# Substitutions in a nanobody modelled against a PadR regulator

The target was the transcription regulator PadR N-terminal domain-containing protein.

Target sequence: MKESQLLKGVLEGCVLEIISKKAIYGYELIQSLKEMGFDKIVAGTIYPLLQKLEKQGIIYGEMRPSPDGPDRKYFSLSDAGKERLGEFWDQWQELVTKVERIKKEGKEW

Starting nanobody, numbered sequentially along the chain: QVQLVESGGGLVQAEGSLRLSCLVSGDLFATKSVGWYRQAPGKQREFVARISWFGQPLYADSVRGRFTISKDNSKKTLYLQMGSLQPEDTAVYYCRLGASSSYWGQGTQVTVSS

Folding the sequences together gives this model.
């Protein structure tokens, strides 16, 4: 399985987590993902995801002045986005538990 | 069996404070997120605050800065410290354990008079 297929299941949750910490614009989000070890993340993956989340009302954007350049669109979680993020972390914990149980109990086969 | 019991509701004047508690039975408290929701008469139940199983809080925009969520895993108790209360905070407050597969308390009434 390629890393990109495995990442597909969790990327939205990672993006929502980063946005939950502070309002952030797209380039800054991409750099944050790279700093966390997602070295191959590119704008062509992230911006369509941000557009989808905004259309769904999960995040909302606001143009703000930037001290270091032109005005930028900053994203924040809506209340629905905060709920989606909570669901992601619970689902992640459940998935990890199930996968680890298969690994442990598979030894007995 | 999981049971959630809210307490601490009551009548309070505007700008006042109130502390809600939710005692959770069973072993799931430390492994699932826990949170508070509220429902005013004639309105949909709405998210108030949630704390993840690893301790990260999130707040609805309408309560951020006024409410503080916390939990004590050893006492299996979830808390909501509510400050600067306004009449629009009047609602039944519900404790929730989990997200997709979740458990709810029966609620505690909070009434804020002007």
């Amino acid at each position: 399985m390629k890393e990109s297929q495995l990442l597909k299941g969790v990327l939205e949750g990672c993006v929502l987590e980063i946005i939950s910490k502070k309002a952030i614009y797209g380039y800054e989000l991409i750099q944050s993902l790279k700093e966390m070890g997602f070295d191959k993340i590119v704008a062509g993956t992230i911006y369509p995801l941000l557009q989808k989340l905004e259309k769904q009302g999960i995040i909302y954007g606001e143009m703000r002045p930037s001290p270091d350049g032109p005005d930028r669109k900053y994203f924040s979680l809506s209340d629905a986005g905060k709920e989606r993020l909570g669901e992601f972390w619970d689902q992640w914990q459940e998935l990890v538990t199930k996968v680890e149980r298969i690994k442990k109990e598979g030894k007995e086969w | 069996q999981v049971q959630l019991v809210e307490s601490g509701g009551g009548l309070v004047q505007a700008e006042g404070s109130l502390r809600l508690s939710c005692l959770v039975s069973g072993d799931l408290f430390a492994t699932k997120s826990v949170g508070w929701y509220r429902q005013a008469p004639g309105k949909q139940r709405e998210f108030v605050a949630r704390i993840s199983w690893f301790g990260q809080p999130l707040y609805a925009d309408s309560v951020r800065g006024r409410f503080t969520i916390s939990k004590d895993n050893s006492k299996k108790t979830l808390y909501l410290q509510m400050g600067s209360l306004q009449p629009e905070d009047t609602a039944v407050y519900y404790c929730r354990l989990g997200a997709s597969s979740s458990y709810w308390g029966q609620g505690t009434q909070v009434t804020v008079s002007s």

All structures and outcomes described here were predicted by computation, and none was measured in an experiment.

## 1. Q56R

The Q56R mutant ranked about the same as the starting nanobody. In CDR2, Q56 had only grazed the target's E17 and K21. The longer, positively charged arginine formed a salt bridge with E17 and hydrogen bonds to the side chain and backbone of the target's S20.

These contacts looked attractive but brought no net gain, possibly because exposed polar groups give up good interactions with water when they pair. The starting design remained the parent, the best design so far and the basis for the next mutant.

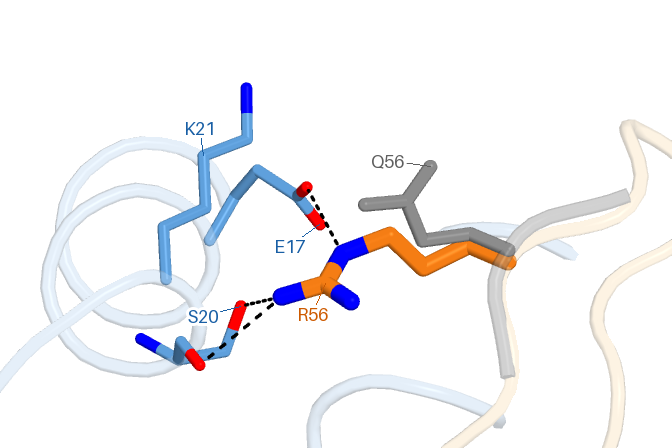
Q56R near the target's E17, S20 and K21, with the old side chain in gray, the new one in orange and target residues in blue. These views use one predicted model apiece and draw its polar contacts as dashes; the discussion ignores those that don't recur across predictions.

## 2. S33N

With S33N in CDR1, the design ranked far worse. The parent's S33 hydrogen-bonded to the target's D90 through both its backbone and its hydroxyl, whereas the mutant could not be placed on the target with confidence. Asparagine can also donate hydrogen bonds, but its larger amide may have suited this close approach less well than a short serine. S33 was retained.

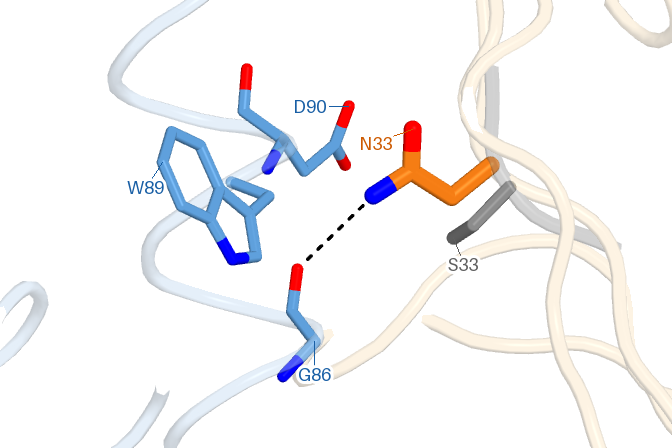
S33N with the target's G86, W89 and D90.

## 3. Y59N/S100T

The double substitution Y59N/S100T was favored by the calculation. At CDR2 position 59, asparagine preserved the backbone hydrogen bond that tyrosine had made to the target's K82. In CDR3, S100 had hydrogen-bonded to the target's Q91, while T100 instead rested against both E87 and Q91.

Threonine adds a methyl group to serine, which could have provided a closer fit against the nonpolar stretches of those side chains. Because the substitutions arrived together, however, neither could be credited alone. Both were carried into the new parent.

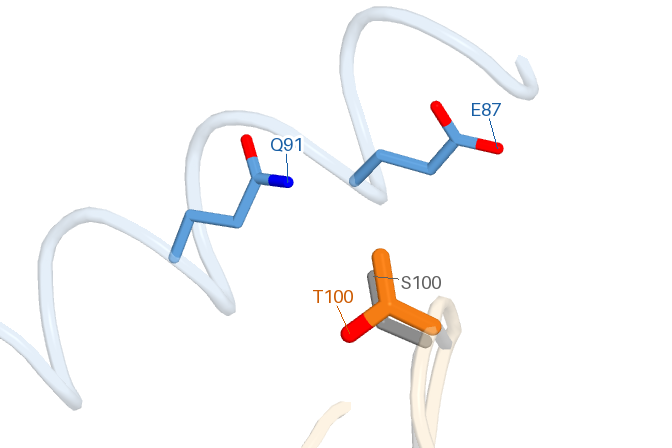
S100T beside the target's E87 and Q91.

## 4. F54I

F54I was strongly disfavored by the calculation. The parent's F54, in CDR2, lay against the target's W89, and with isoleucine there the model found no reliable arrangement of the complex. Both residues are hydrophobic, but a branched aliphatic chain lacks the broad, flat face of phenylalanine. That face was probably important for meeting the tryptophan ring, and F54 stayed.

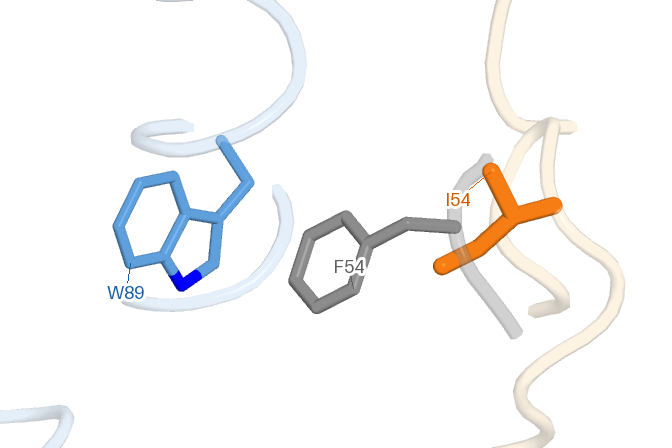
F54I next to the target's W89.

## 5. G98L

Introducing G98L into CDR3 made the design rank much worse. G98 had made only a glancing contact with the target's D90, yet the leucine mutant gave no trustworthy binding geometry.

A residue with little contact can still matter. Glycine takes up minimal space and permits backbone angles that other residues resist, so a side chain here may have crowded the approach to D90 or reshaped the loop. The parent was unchanged.

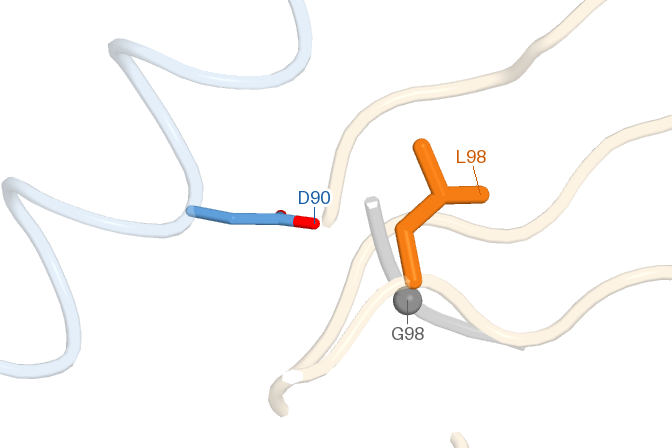
G98L near the target's D90, with the mutant laid onto the parent's pose.

## 6. A99L

The A99L mutant ranked far below the parent. In CDR3, A99 sat against the target's E87 and D90 and hydrogen-bonded to D90 through its backbone. With leucine, the position of the nanobody on the target became uncertain. A backbone hydrogen bond requires the loop to come close to the target's helix, which plausibly left room for a methyl group but little more. Alanine was kept.

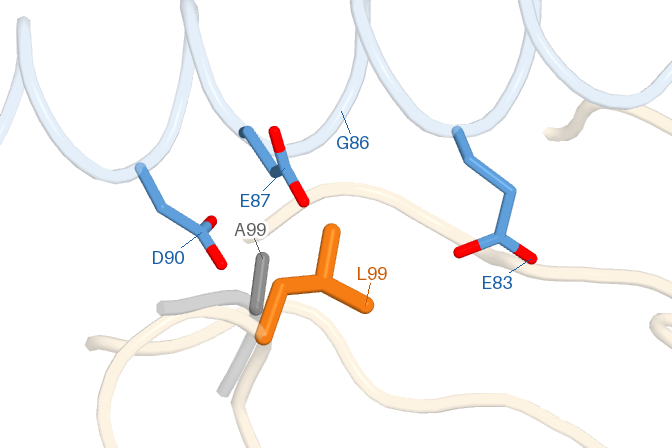
A99L with the target's E83, G86, E87 and D90.

## 7. F54L

F54L likewise ranked far worse than the parent. It removed the CDR2 ring that contacted the target's W89, and no dependable model of the complex emerged. Leucine branches farther from the backbone than isoleucine, so the similar results argued against the branching position as the explanation. More likely, hydrophobicity alone could not replace the size and aromatic shape of F54, which was retained.

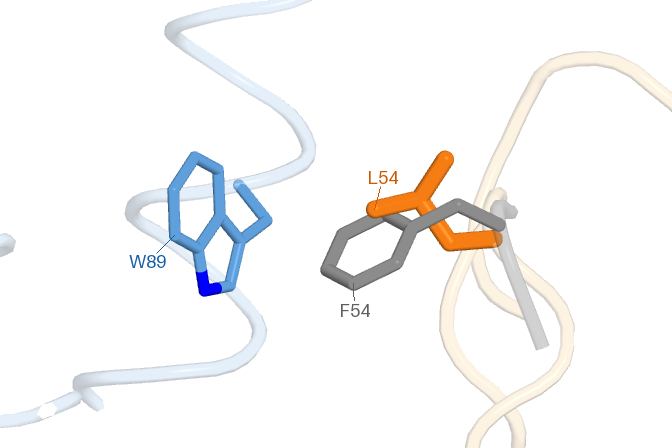
F54L next to the target's W89.

## 8. T31I

T31I left the ranking essentially unchanged. Threonine and isoleucine at this CDR1 position each just brushed the target's Q93. Exchanging a hydroxyl for more hydrocarbon created no new interaction, presumably because the side chain lay at the fringe of the interface, with little surface to cover. The substitution was not adopted.

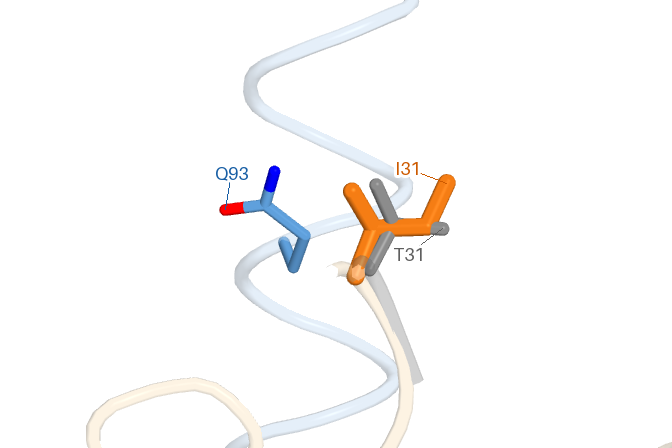
T31I near the target's Q93.

## 9. W53Y

Predicted binding was stronger with W53Y. In the parent, W53 of CDR2 contacted the target's Q93 and hydrogen-bonded to the backbone of W89. Tyrosine gave up that bond, but lay against both W89 and Q93 and formed a hydrogen bond to Q93.

The smaller ring, tipped with a hydroxyl, seemed to suit a site where an aromatic residue and a polar amide sit close together. The nanobody's R64 also ceased to lie near the like-charged K82 of the target, which may have eased some repulsion. This mutant became the parent.

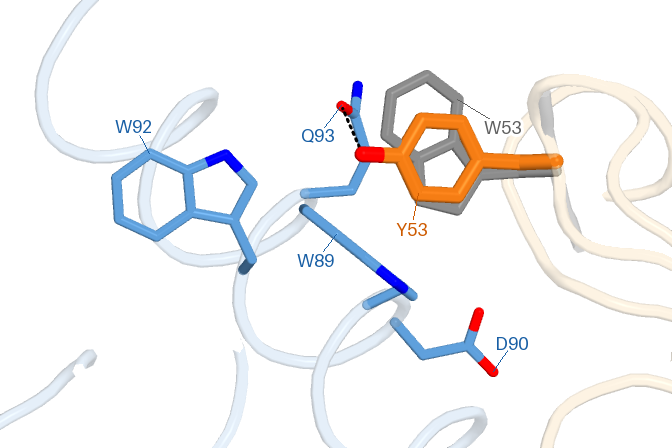
W53Y among the target's W89, D90, W92 and Q93.

## 10. N59V

The calculation made no real distinction between N59V and the parent. Valine maintained the hydrogen bond from CDR2 to the target's K82, just as asparagine had. Since that bond came from the nanobody's backbone, replacing a polar side chain with a nonpolar one apparently mattered little. N59 stayed in place.

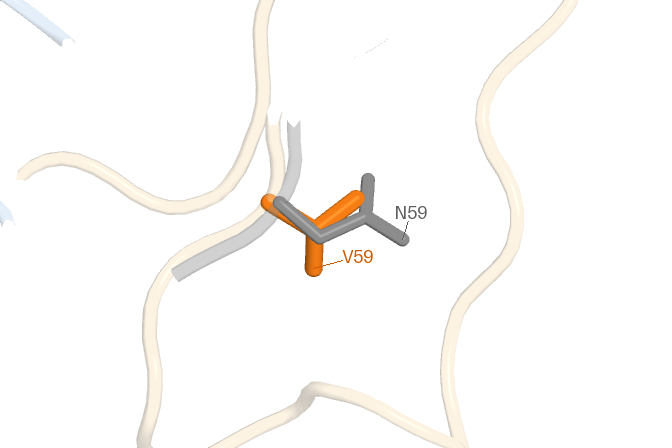
N59V, with no target residue close enough to be drawn.

## 11. S33H/G98Y

Together, S33H and G98Y ranked far worse. In the parent, S33 in CDR1 hydrogen-bonded to the target's D90, and G98 in CDR3 skimmed the same residue. The double mutant yielded no convincing docked structure.

Placing rings at both small positions may have overcrowded the space around D90. The effects could not be separated, although each position had already responded poorly to a larger residue. Neither substitution was kept.

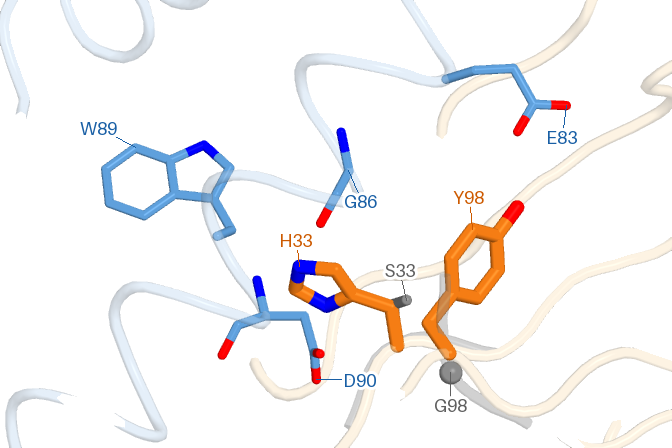
S33H/G98Y with the target's E83, G86, W89 and D90.

## 12. F54K/Q56N

The CDR2 pair F54K/Q56N was heavily disfavored. In this parent, F54 leaned against the target's W89 and Q56 hydrogen-bonded to the target's E17, but the mutant's placement was too uncertain to assign contacts.

Lysine replaced a rigid ring with a flexible, charged chain, and asparagine shortened the reach of the amide at position 56. Loss of the ring would fit the earlier results at position 54, though a contribution from Q56N could not be excluded. The parent was retained.

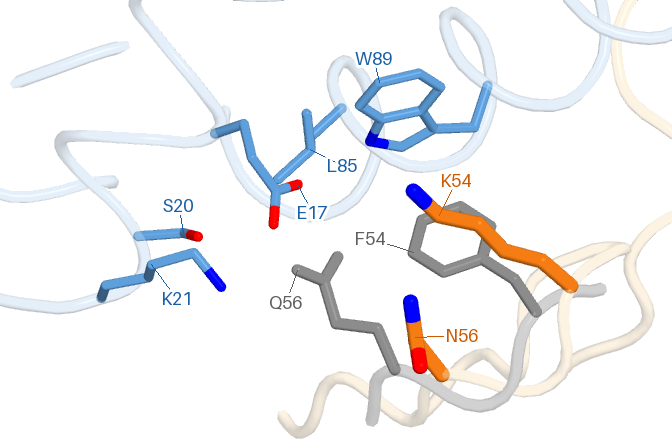
F54K/Q56N with the target's E17, S20, K21, L85 and W89.

## 13. N59H

N59H ranked about level with the parent. Histidine preserved the backbone hydrogen bond to the target's K82, as tyrosine, asparagine and valine had done. The similar rankings of the last three suggested that this CDR2 position served mainly through its main chain and accepted varied side chains. Asparagine was carried forward.

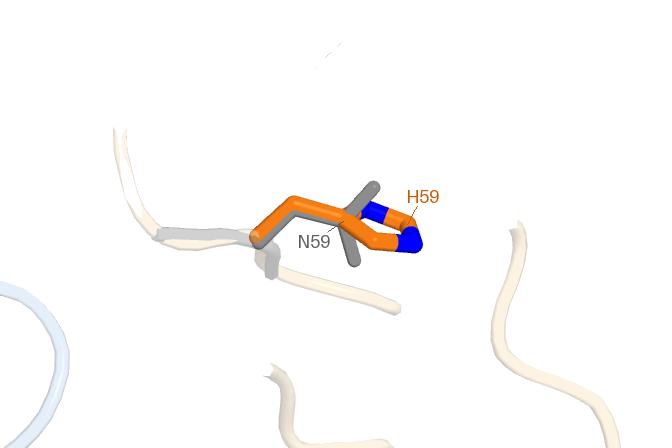
The N59H site, where no target residue is near enough to be shown.

## 14. A99R

With A99R, the design fell far down the ranking. The parent's A99 nestled against the target's E87 and made a backbone hydrogen bond to D90, while the arginine mutant had no well-defined position on the target.

A positive charge might seem a natural match for these acidic neighbors, but a salt bridge also needs room and suitable geometry. Taken with A99L, the result pointed to a size limit in this part of CDR3, regardless of charge. A99 remained.

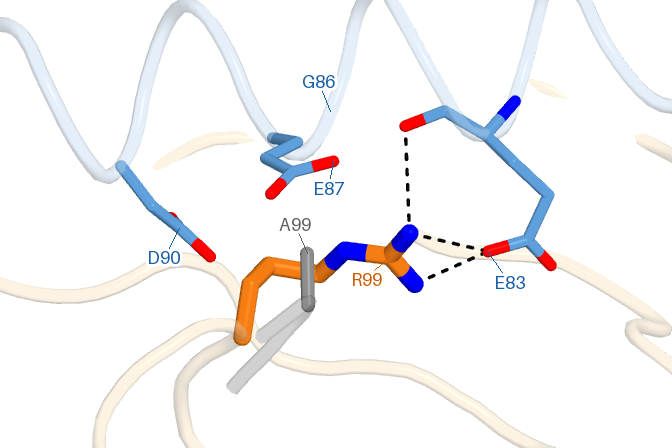
A99R with the target's E83, G86, E87 and D90.

## 15. S52L

S52L was predicted to stabilize the complex. S52 in CDR2 had made no persistent contact with the target, whereas leucine reached the target's W89, joining the nanobody's Y53 and F54 around that residue. The nanobody's Q56 also gained a hydrogen bond to the target's S20.

Leucine probably filled unused space beside the tryptophan and extended the hydrophobic contact. Unlike F54L, this substitution added an aliphatic chain while leaving the neighboring ring in place. The mutant became the new parent.

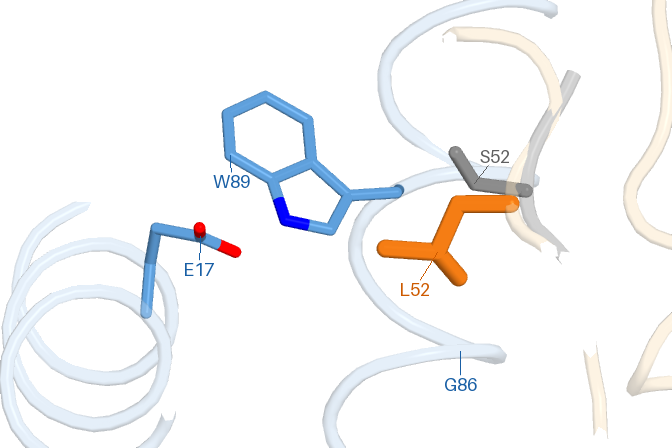
S52L with the target's E17, G86 and W89.

## 16. G98K

Predicted affinity was lower for G98K. Lysine in CDR3 pressed against the target's D90, which glycine had scarcely reached, but formed no salt bridge with it. Elsewhere, the nanobody's T31 gained a backbone hydrogen bond to the target's Q93, and its R50 gained a salt bridge with the target's E83 and a contact with G86.

Against these gains, the nanobody's S33 lost its backbone and side-chain hydrogen bonds to D90, and Y53 lost its hydrogen bond to Q93. The interface appeared to have shifted to accommodate the lysine, at the expense of more valuable interactions. The penalty was milder than with leucine in an earlier parent, but glycine was again kept.

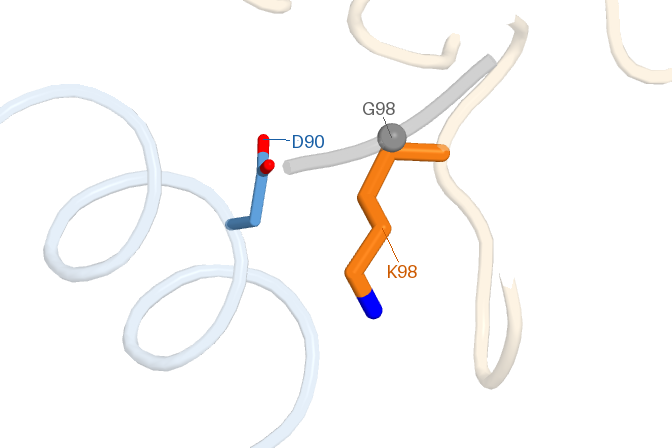
G98K beside the target's D90.

## 17. L58I

The L58I mutant ranked worse than the parent. Both isomers at this CDR2 position lay against the target's K82 and L85, so the contacts did not explain the difference. Isoleucine branches nearer the backbone and may have fitted less comfortably between the lysine's hydrocarbon stem and the target's leucine. L58 was retained.

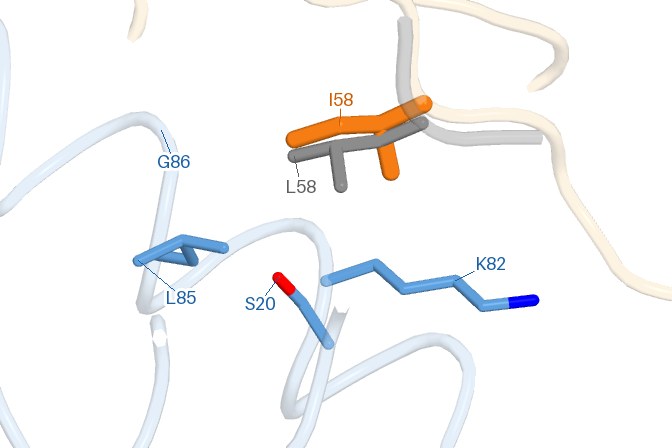
L58I with the target's S20, K82, L85 and G86.

## 18. S33N

S33N, now made in the current parent, gave weaker predicted binding. This time the complex could be modelled. Like serine, N33 in CDR1 hydrogen-bonded to the target's D90 through backbone and side chain. It also lay against D90 and added a hydrogen bond to the backbone of the target's G86.

The extra contacts did not account for the decline, though fitting and desolvating the larger amide may have cost more than they returned. The penalty was smaller than in the starting background, but serine was preferred in both and was kept.

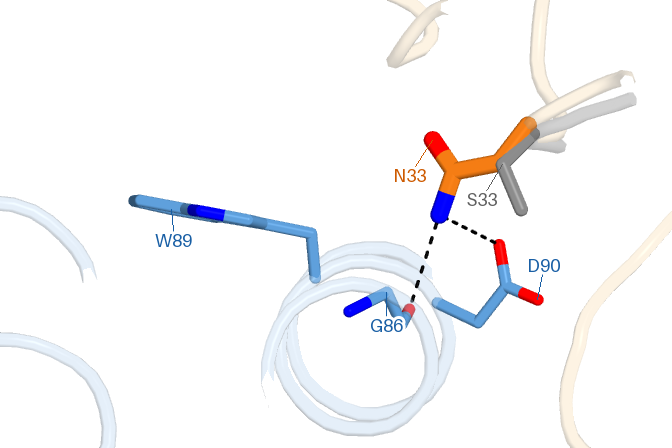
S33N near the target's G86, W89 and D90.

## The final design

The best design was the mutant from trial 15, carrying S52L/W53Y/Y59N/S100T. It ranked far better than the starting nanobody, and its interface was predicted with confidence.

Final sequence: QVQLVESGGGLVQAEGSLRLSCLVSGDLFATKSVGWYRQAPGKQREFVARILYFGQPLNADSVRGRFTISKDNSKKTLYLQMGSLQPEDTAVYYCRLGATSSYWGQGTQVTVSS

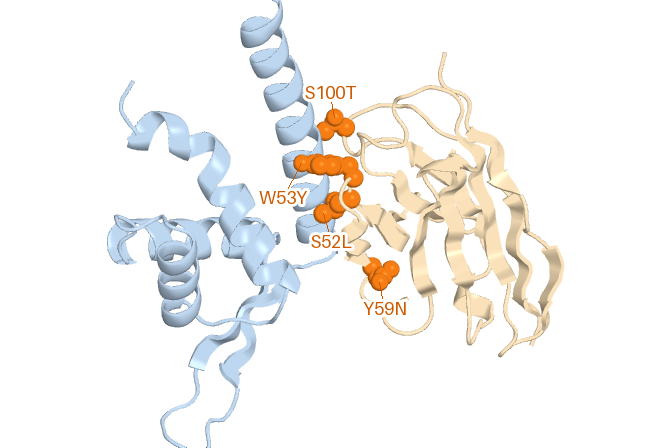
The whole final complex, with the target in pale blue, the nanobody in pale orange and the side chains that differ from the start as orange spheres.

## What this target wants from a binder

The predictions favored a hydrophobic cluster around the target's W89, with leucine at nanobody position 52, tyrosine at 53 and phenylalanine at 54. The tyrosine also hydrogen-bonded to the target's Q93. Nearby, leucine at 58 suited the target's K82 and L85 better than isoleucine.

Around the target's D90, the calculation preferred small nanobody residues: serine at 33, glycine at 98 and alanine at 99, with S33 and the A99 backbone supplying hydrogen bonds. T100 lay against the target's E87, although its benefit was seen only together with Y59N.

The nanobody's framework also contributed, with Y37 meeting the target's E83, F47 against K82 and E83, and D61 forming a salt bridge with K82 and a backbone hydrogen bond to the like-charged D79. These positions were never varied, so their best side chains remained unknown. Nanobody positions 31 and 59 tolerated the alternatives tried, as did 56 when changed alone to arginine.

Above all, the predictions advised against removing the ring at position 54 or enlarging positions 33, 98 and 99. Adding a positive charge near the target's acidic residues brought no predicted gain in any mutant, so close fit appeared a better guide than charge matching or extra contacts alone.